# Nanobody mutations at a surface site of lumazine synthase

A leucine in a loop, with an aspartate beside it, forms the hub of this site on 6,7-dimethyl-8-ribityllumazine synthase from Bacteria candidate phyla. The binder is a 113-residue nanobody. All structures and binding effects described here are predicted by computation, and none comes from experiment.

Target sequence, possibly a single domain: MQIDKSKLSARGGSVFGGETFVALDYKVGLVASYFNEEITSALINSAKDALEKYQVAEKNIKLVKVAGCVEIPLMLQHLAKSKEYDCLVALGAVVRGETSHFDYVAKIVTEGILKVMLEHHLPIGFGVLTTDNLEQAKERVNTGSVATSAALHSAHLIKQN

Starting nanobody: QVQLQESGGGLVQAGGSLRLSCAASGNTSKLKSMGWYRQAPGKEREFVAAINRDGTTKYADSVKGRFTISRDNAKNTVYLQMNSLKPEDTAVYYCASADGDYWGQGTQVTVSS

Folding the sequences together gives this model.
């Protein structure tokens, strides 16, 4: 039926946002924290699932690991200034613990990522978990895939507009 | 301003081969990665294969090892060589730009058992 064809031919059934596209040429930078390595490794794997779904070529994926979430914004800015990437993804976990530094770390990473993204006009997927405990973080590692899909889609929209 | 025209579809017996072509015309300098998608009756469209200007390729798992995508930049044409065809490969095959902006009208491939 023509209605089914127009639905298929117009924009396609995208998993994210109603558009279908292949990101074979996209260069993607992942900046991940070593801190909370079990959770961060799961976030990375989740992000890679999204990269595969959008057909990002393996040679176009750069992974940089930094000591902790506080170090993420500077590395993101370093990668953004190269102008080699279509999008970046920040991956990490800030979990409320024994210290009172949680609020400072969460603020630094959140505001830093926003600043880099807007200053460089570069999509950055926010895959940094801010949770009250480790169990919440473990339950939310799919955020890596969601953040990566959002970053890829934003890069696609920027290329189209 | 880019037009994509598929050809090479048809009826073939299981185990057979077909070669699909996608000829691009118009402002083809805007085309970077090109791909093939397919849609069987009652199913959602699915990714089949893609190729970029440097020859990097990607394939859906269901066609890996059986299908080969290639391109001829001089002819502005992308090909899909389909070998060892199965009835489940029956679908309308669409050529498309990777960004989703340009689509052909589709060519029917029917694989009989």
């Amino acid at each position: 039926m023509q209605i089914d064809k127009s639905k298929l031919s117009a924009r396609g059934g995208s998993v994210f946002g109603g558009e279908t596209f292949v990101a074979l040429d996209y260069k993607v930078g992942l900046v991940a924290s070593y801190f909370n390595e079990e959770i961060t490794s799961a976030l990375i794997n989740s992000a890679k699932d999204a990269l595969e779904k959008y057909q990002v070529a393996e040679k176009n994926i750069k992974l940089v690991k930094v000591a902790g979430c506080v170090e993420i914004p500077l590395m993101l800015q370093h990668l953004a200034k190269s102008k080699e990437y279509d999008c970046l993804v920040a991956l990490g976990a800030v979990v409320r613990g024994e210290t009172s530094h949680f609020d400072y770390v969460a603020k630094i990473v959140t505001e830093g990522i926003l600043k880099v993204m807007l200053e460089h006009h570069l999509p950055i997927g926010f895959g940094v978990l801010t949770t009250d405990n480790l169990e919440q973080a473990k339950e939310r590692v799919n955020t890596g895939s969601v953040a990566t899909s959002a970053a890829l889609h934003s890069a696609h929209l920027i290329k189209q507009n | 301003q880019v037009q994509l025209q598929e050809s090479g579809g048809g009826l073939v017996q299981a185990g057979g081969s077909l070669r699909l072509s996608c000829a691009a015309s118009g402002n083809t300098s805007k085309l970077k990665s090109m791909g093939w998608y397919r849609q069987a009756p009652g199913k959602e469209r699915e990714f089949v294969a893609a190729i970029n200007r440097d020859g990097t390729t990607k394939y859906a798992d269901s066609v890996k090892g059986r299908f080969t995508i290639s391109r001829d930049n001089a002819k502005n044409t992308v090909y899909l060589q389909m070998n060892s065809l199965k009835p489940e490969d029956t679908a309308v095959y669409y050529c498309a730009s990777a960004d989703g902006d340009y689509w052909g009208q589709g060519t029917q491939v029917t694989v009989s058992s």

Numbering runs sequentially along each chain and follows no antibody scheme. Initially, binder Ser33 and Asn52 rest against the target's Leu24 and hydrogen-bond to its Asp25, while binder Asp54 and Lys58 form salt bridges with target Lys59 and Glu52, respectively. Each variant is built from, and compared with, the best design so far.

## 1. Gly100Phe

Gly100Phe in CDR3 ranks lower than the starting design. The glycine only grazes target Thr20, and with phenylalanine the complex cannot be modelled reliably, so the contacts offer no explanation.

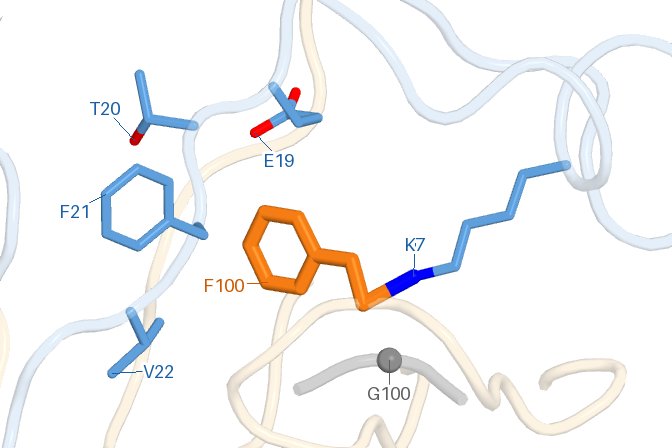
Gly100Phe near target Thr20, Phe21 and Val22, with the old side chain gray, the new one orange and target residues blue. Only one of the repeated predictions is pictured each time, with dashes for its possible hydrogen bonds; some don't hold up in repeat predictions, and the text doesn't count them.

## 2. Asn52Leu, Asp54Tyr and Asp101Glu

Asn52Leu and Asp54Tyr in CDR2, with Asp101Glu in CDR3, give a predicted loss. The new arrangement is uncertain. Leucine cannot keep the hydrogen bond to target Asp25, nor tyrosine the salt bridge with target Lys59, but no single mutation can be blamed.

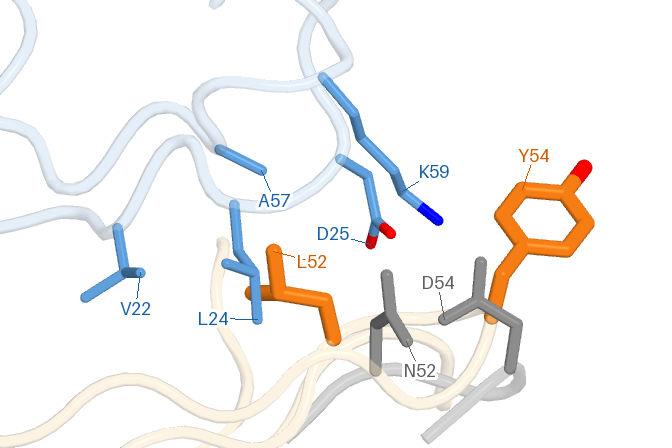
Asp54Tyr and Asn52Leu, laid onto the earlier design's pose, near target Leu24, Asp25 and Lys59.

## 3. Ser33Val

With Ser33Val in CDR1, predicted binding is improved, and the mutation is kept. Valine gives up serine's hydrogen bond and lies against both target Leu24 and Asp25. The binder shifts, and its Asn52 loses contact with that pair. Nonpolar cover for the leucine apparently outweighs the lost bonds.

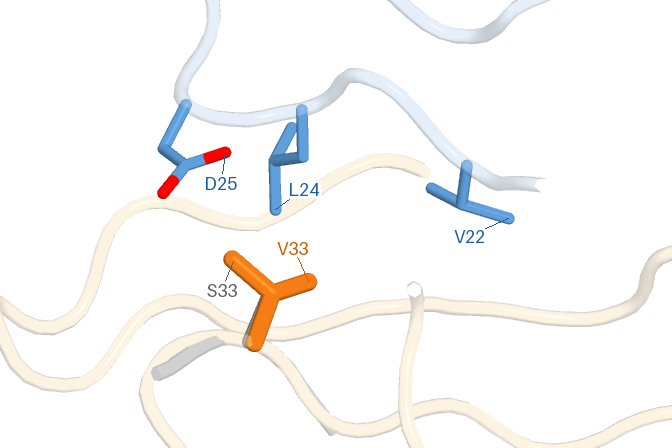
Ser33Val beside target Val22, Leu24 and Asp25.

## 4. Ala98Gln

Ala98Gln in CDR3 ranks higher and is carried forward. Glutamine preserves alanine's main-chain hydrogen bond with target Val22, adds another bond to that residue's backbone and reaches target Asp25. Its long, amide-tipped side chain seems well matched to these polar groups. The pose also moves, bringing binder Asp99 against target His156.

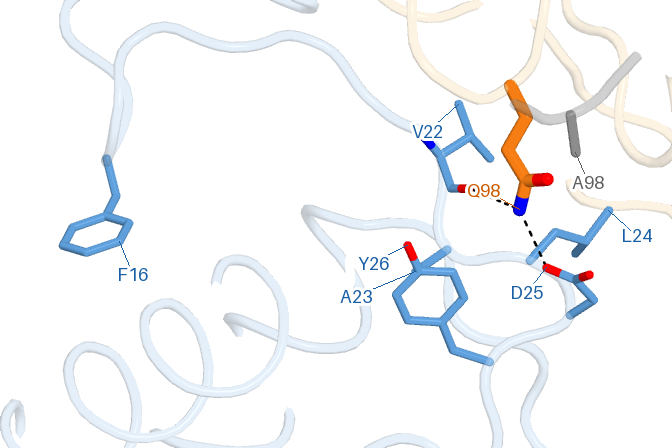
Ala98Gln alongside target Val22, Ala23 and Asp25.

## 5. Lys58Arg

Lys58Arg in CDR2 produces a large predicted loss. Lysine forms a salt bridge with target Glu52 and leans on Gln55. In a shifted pose, arginine meets the target's Leu24, Gln55 and Val56 backbone, but the bridge is gone. Preserving the charge is apparently not enough without that pairing.

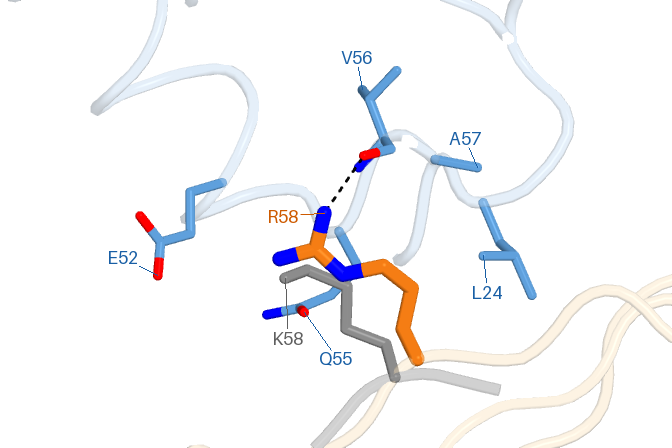
Lys58Arg near target Leu24, Glu52, Gln55 and Val56.

## 6. Thr56Asn

Thr56Asn, also in CDR2, ranks far lower. Threonine both touches and hydrogen-bonds to target Lys59, whereas the asparagine variant has no dependable placement. The compact, branched shape of threonine may matter as much as its polarity.

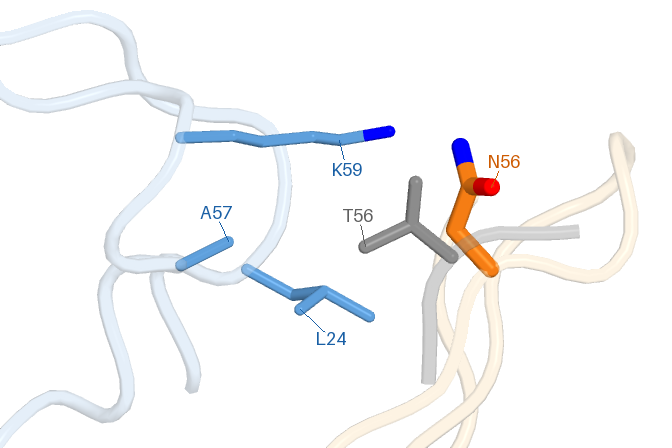
Thr56Asn near target Leu24, Ala57 and Lys59.

## 7. Asp99Ser

Asp99Ser in CDR3 is computed to be unfavorable. Aspartate lies against target His156 and Gln160 and hydrogen-bonds to both. Serine merely brushes the area, probably because it is too short, and a new contact between binder Gln98 and target Val22 does not compensate.

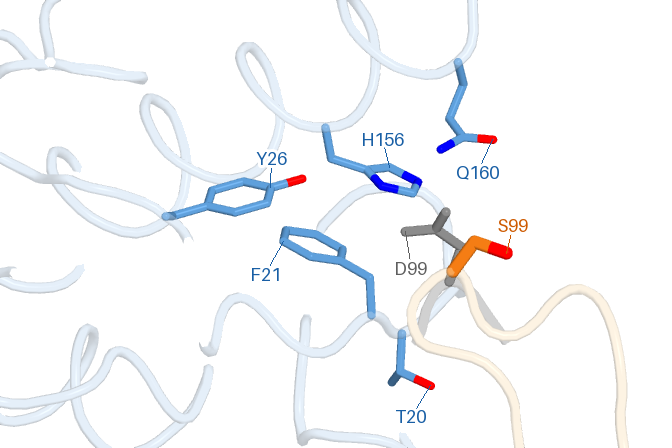
Asp99Ser near target Phe21, His156 and Gln160.

## 8. Val33Leu, Ile51Leu and Asp101Trp

Predicted binding is sharply reduced by the combination of Val33Leu in CDR1, Ile51Leu in CDR2 and Asp101Trp in CDR3. Of the residues replaced, only Val33 makes substantial contact, with target Leu24 and Asp25. No trustworthy pose emerges, and this variant cannot separate the three effects.

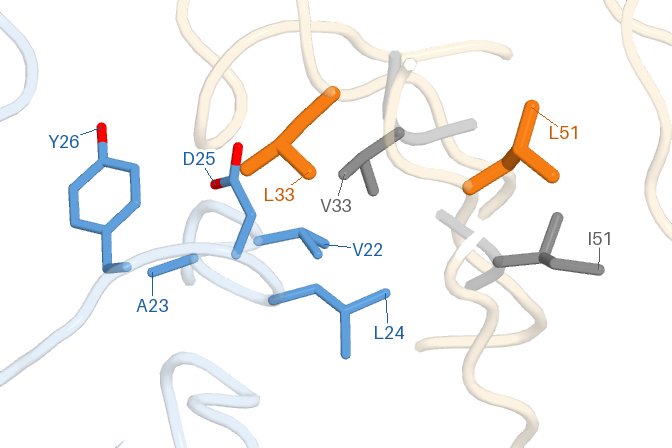
Val33Leu and Ile51Leu near target Val22, Leu24 and Asp25.

## 9. Asp99Tyr

Asp99Tyr yields a predicted gain and joins the best design so far. Aspartate's hydrogen bonds to target His156 and Gln160 give way to a ring that nestles against the target's Phe21 and His156, with a hydrogen bond to its Tyr26. Tyrosine plausibly suits this aromatic patch by supplying both a flat surface and a hydroxyl.

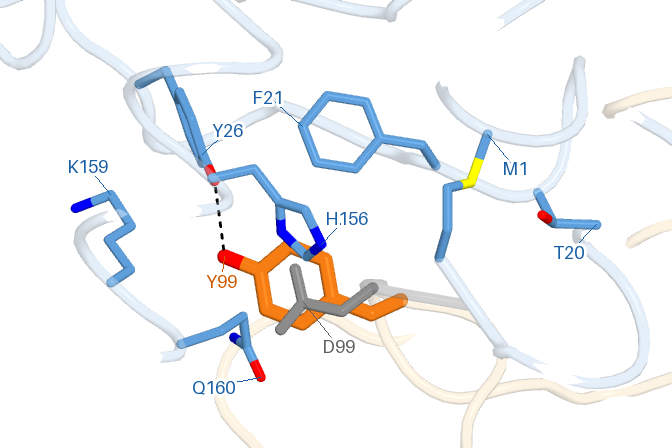
Asp99Tyr among target Phe21, Tyr26 and His156.

## 10. Asp101Trp

On its own, Asp101Trp ranks far lower. The aspartate has no persistent target contact, yet replacing it leaves the complex unresolved. It may support the shape of CDR3, although the contacts cannot show this. Tryptophan alone could thus account for the result of variant 8.

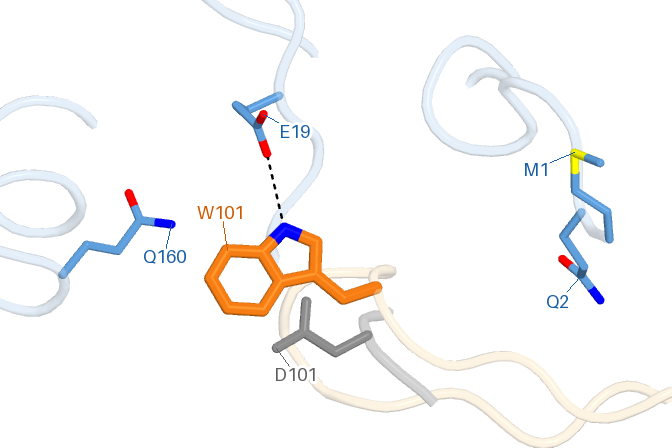
Asp101Trp near target Met1, Gln2, Glu19 and Gln160.

## 11. Tyr99Trp

Tyr99Trp brings a predicted loss. The larger ring still meets target Phe21 and His156 and extends to Lys159 and Gln160, but it lacks the hydrogen bond to Tyr26. Binder Thr56 also loses touch with target Leu24. Extra surface seems a poor exchange for a well-placed hydroxyl.

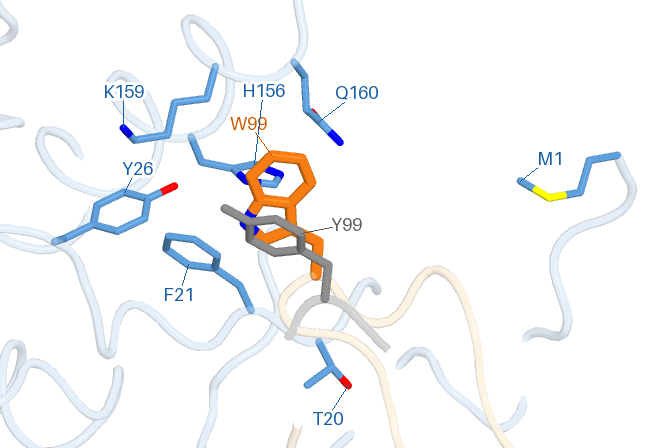
Tyr99Trp near target Phe21, Tyr26, His156, Lys159 and Gln160.

## 12. Asn52Val

Predicted binding is reduced by Asn52Val in CDR2. Asparagine at this stage touches target Leu24, while valine touches Asp25 as well, and a like-charge approach between binder Asp61 and target Glu52 disappears. These changes look harmless and do not readily explain the result.

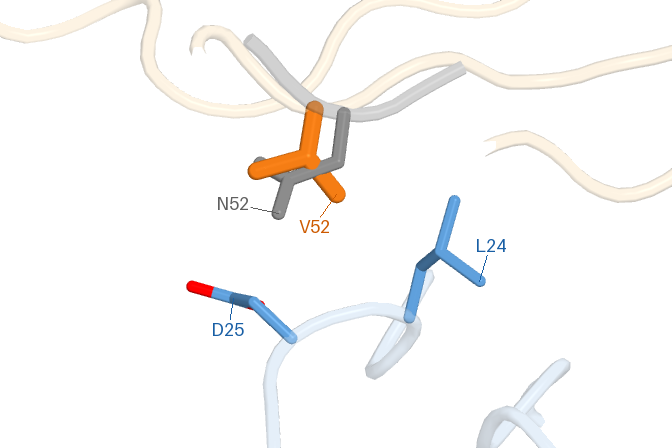
Asn52Val beside target Leu24 and Asp25.

## 13. Gln98Gly

Gln98Gly is computed to be strongly unfavorable. Glycine retains only the main-chain bond with target Val22, losing glutamine's other contacts with it and with Asp25. As the pose shifts, binder Tyr99 gains a hydrogen bond to target Asp25, but binder Lys32 loses its salt bridge there. As in variant 4, the glutamine side chain appears to anchor CDR3.

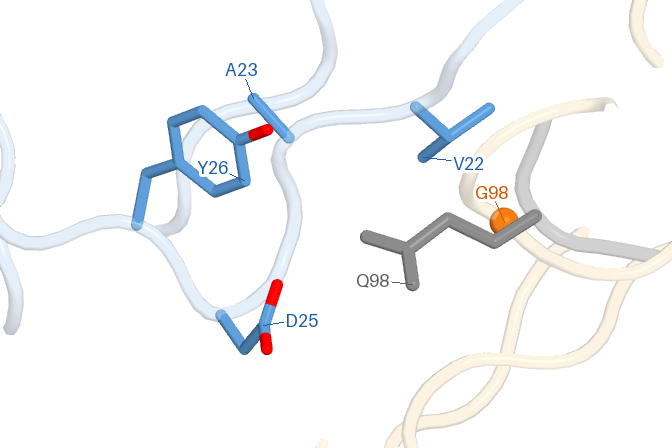
Gln98Gly alongside target Val22, Ala23 and Asp25.

## 14. Asp101Tyr

Asp101Tyr leads to a large predicted loss. Where aspartate has no stable partner, tyrosine only skims target Ile3. The binder moves, and its Lys32 no longer rests against target Asp25. As with tryptophan, a bulky ring here may disturb the interface indirectly.

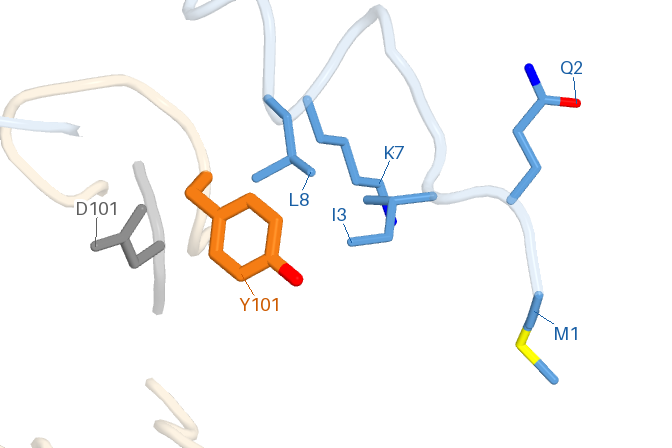
Asp101Tyr near target Gln2, Ile3 and Lys7.

## 15. Thr56Ser, Ser97Leu and Gly100Asp

Thr56Ser in CDR2, combined with Ser97Leu and Gly100Asp in CDR3, ranks far lower. Threonine contacts target Leu24 and Lys59, while the other two positions hardly reach target Thr20. Serine lacks threonine's methyl group, which may contribute, but the pose is unreliable and the cause cannot be isolated.

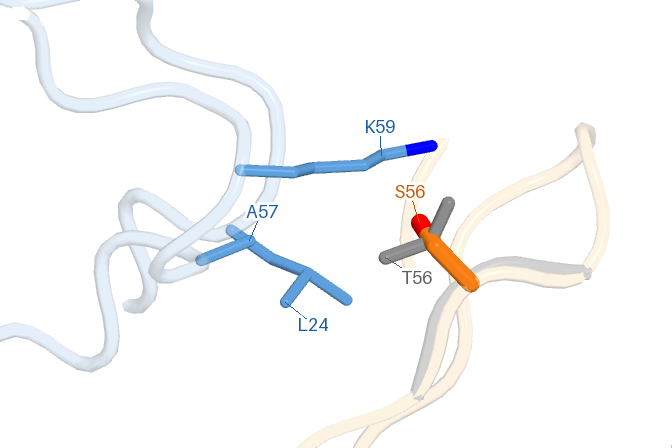
Thr56Ser, laid onto the earlier design's pose, near target Leu24, Ala57 and Lys59.

## 16. Ala50Leu, Asn52Ser and Gly100Phe

Together, Ala50Leu and Asn52Ser in CDR2 and Gly100Phe in CDR3 rank higher, and all are retained. Leucine turns alanine's marginal contact into packing against target Val22, Leu24 and Gln55, while serine largely withdraws from Leu24. Phenylalanine settles among target Leu8, Gly13, Thr20, Phe21 and Val22, where glycine scarcely reached. The pose shifts, so binder Trp103 meets target Leu8, while binder Lys32 and Thr56 leave target Asp25 and Leu24, respectively.

Added nonpolar contact is a likely reason for the gain, though no mutation can take individual credit. Gly100Phe alone ranks lower in variant 1, which suggests that its effect depends on the surrounding sequence.

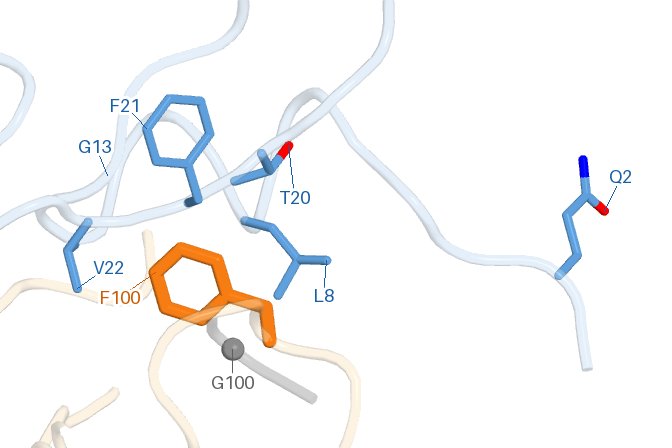
Gly100Phe among target Leu8, Gly13, Thr20, Phe21 and Val22.

## What the predictions favor

Variant 16 is the best overall, ranking far above the start with a confidently modelled interface. It carries Ser33Val, Ala50Leu, Asn52Ser, Ala98Gln, Asp99Tyr and Gly100Phe.

Final nanobody: QVQLQESGGGLVQAGGSLRLSCAASGNTSKLKVMGWYRQAPGKEREFVALISRDGTTKYADSVKGRFTISRDNAKNTVYLQMNSLKPEDTAVYYCASQYFDYWGQGTQVTVSS

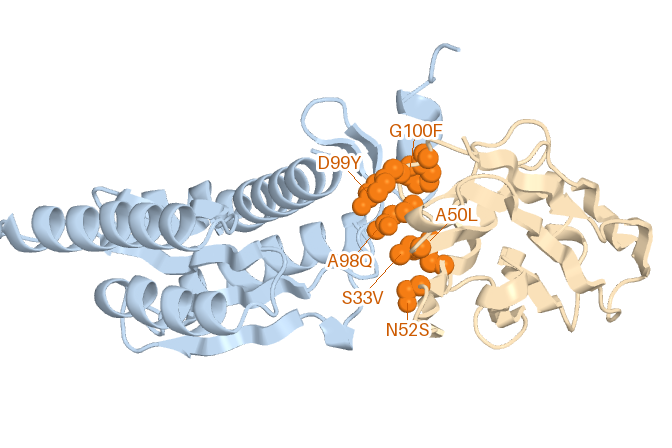
The whole final complex, with the target pale blue, the binder pale orange and side chains that differ from the start as orange spheres.

The predictions favor nonpolar cover for the target's Val22 and Leu24, supplied by binder Val33 and, as part of a combination, Leu50. In CDR3 they favor a long hydrogen-bonding side chain at 98, directed at target Val22 and Asp25, and a hydroxyl-bearing ring at 99 for target Phe21, Tyr26 and His156. Phenylalanine at 100 is supported only in the final context.

Polar pairs complete the modelled interface. Binder Asp54 and Thr56 engage target Lys59, binder Lys58 pairs with target Glu52, and framework Glu44 pairs with target Arg11. The changes to avoid, on these predictions, are arginine at 58, asparagine at 56, valine at 52, glycine at 98, serine or tryptophan at 99, and large aromatic residues at 101, even though that position makes almost no contact with the target.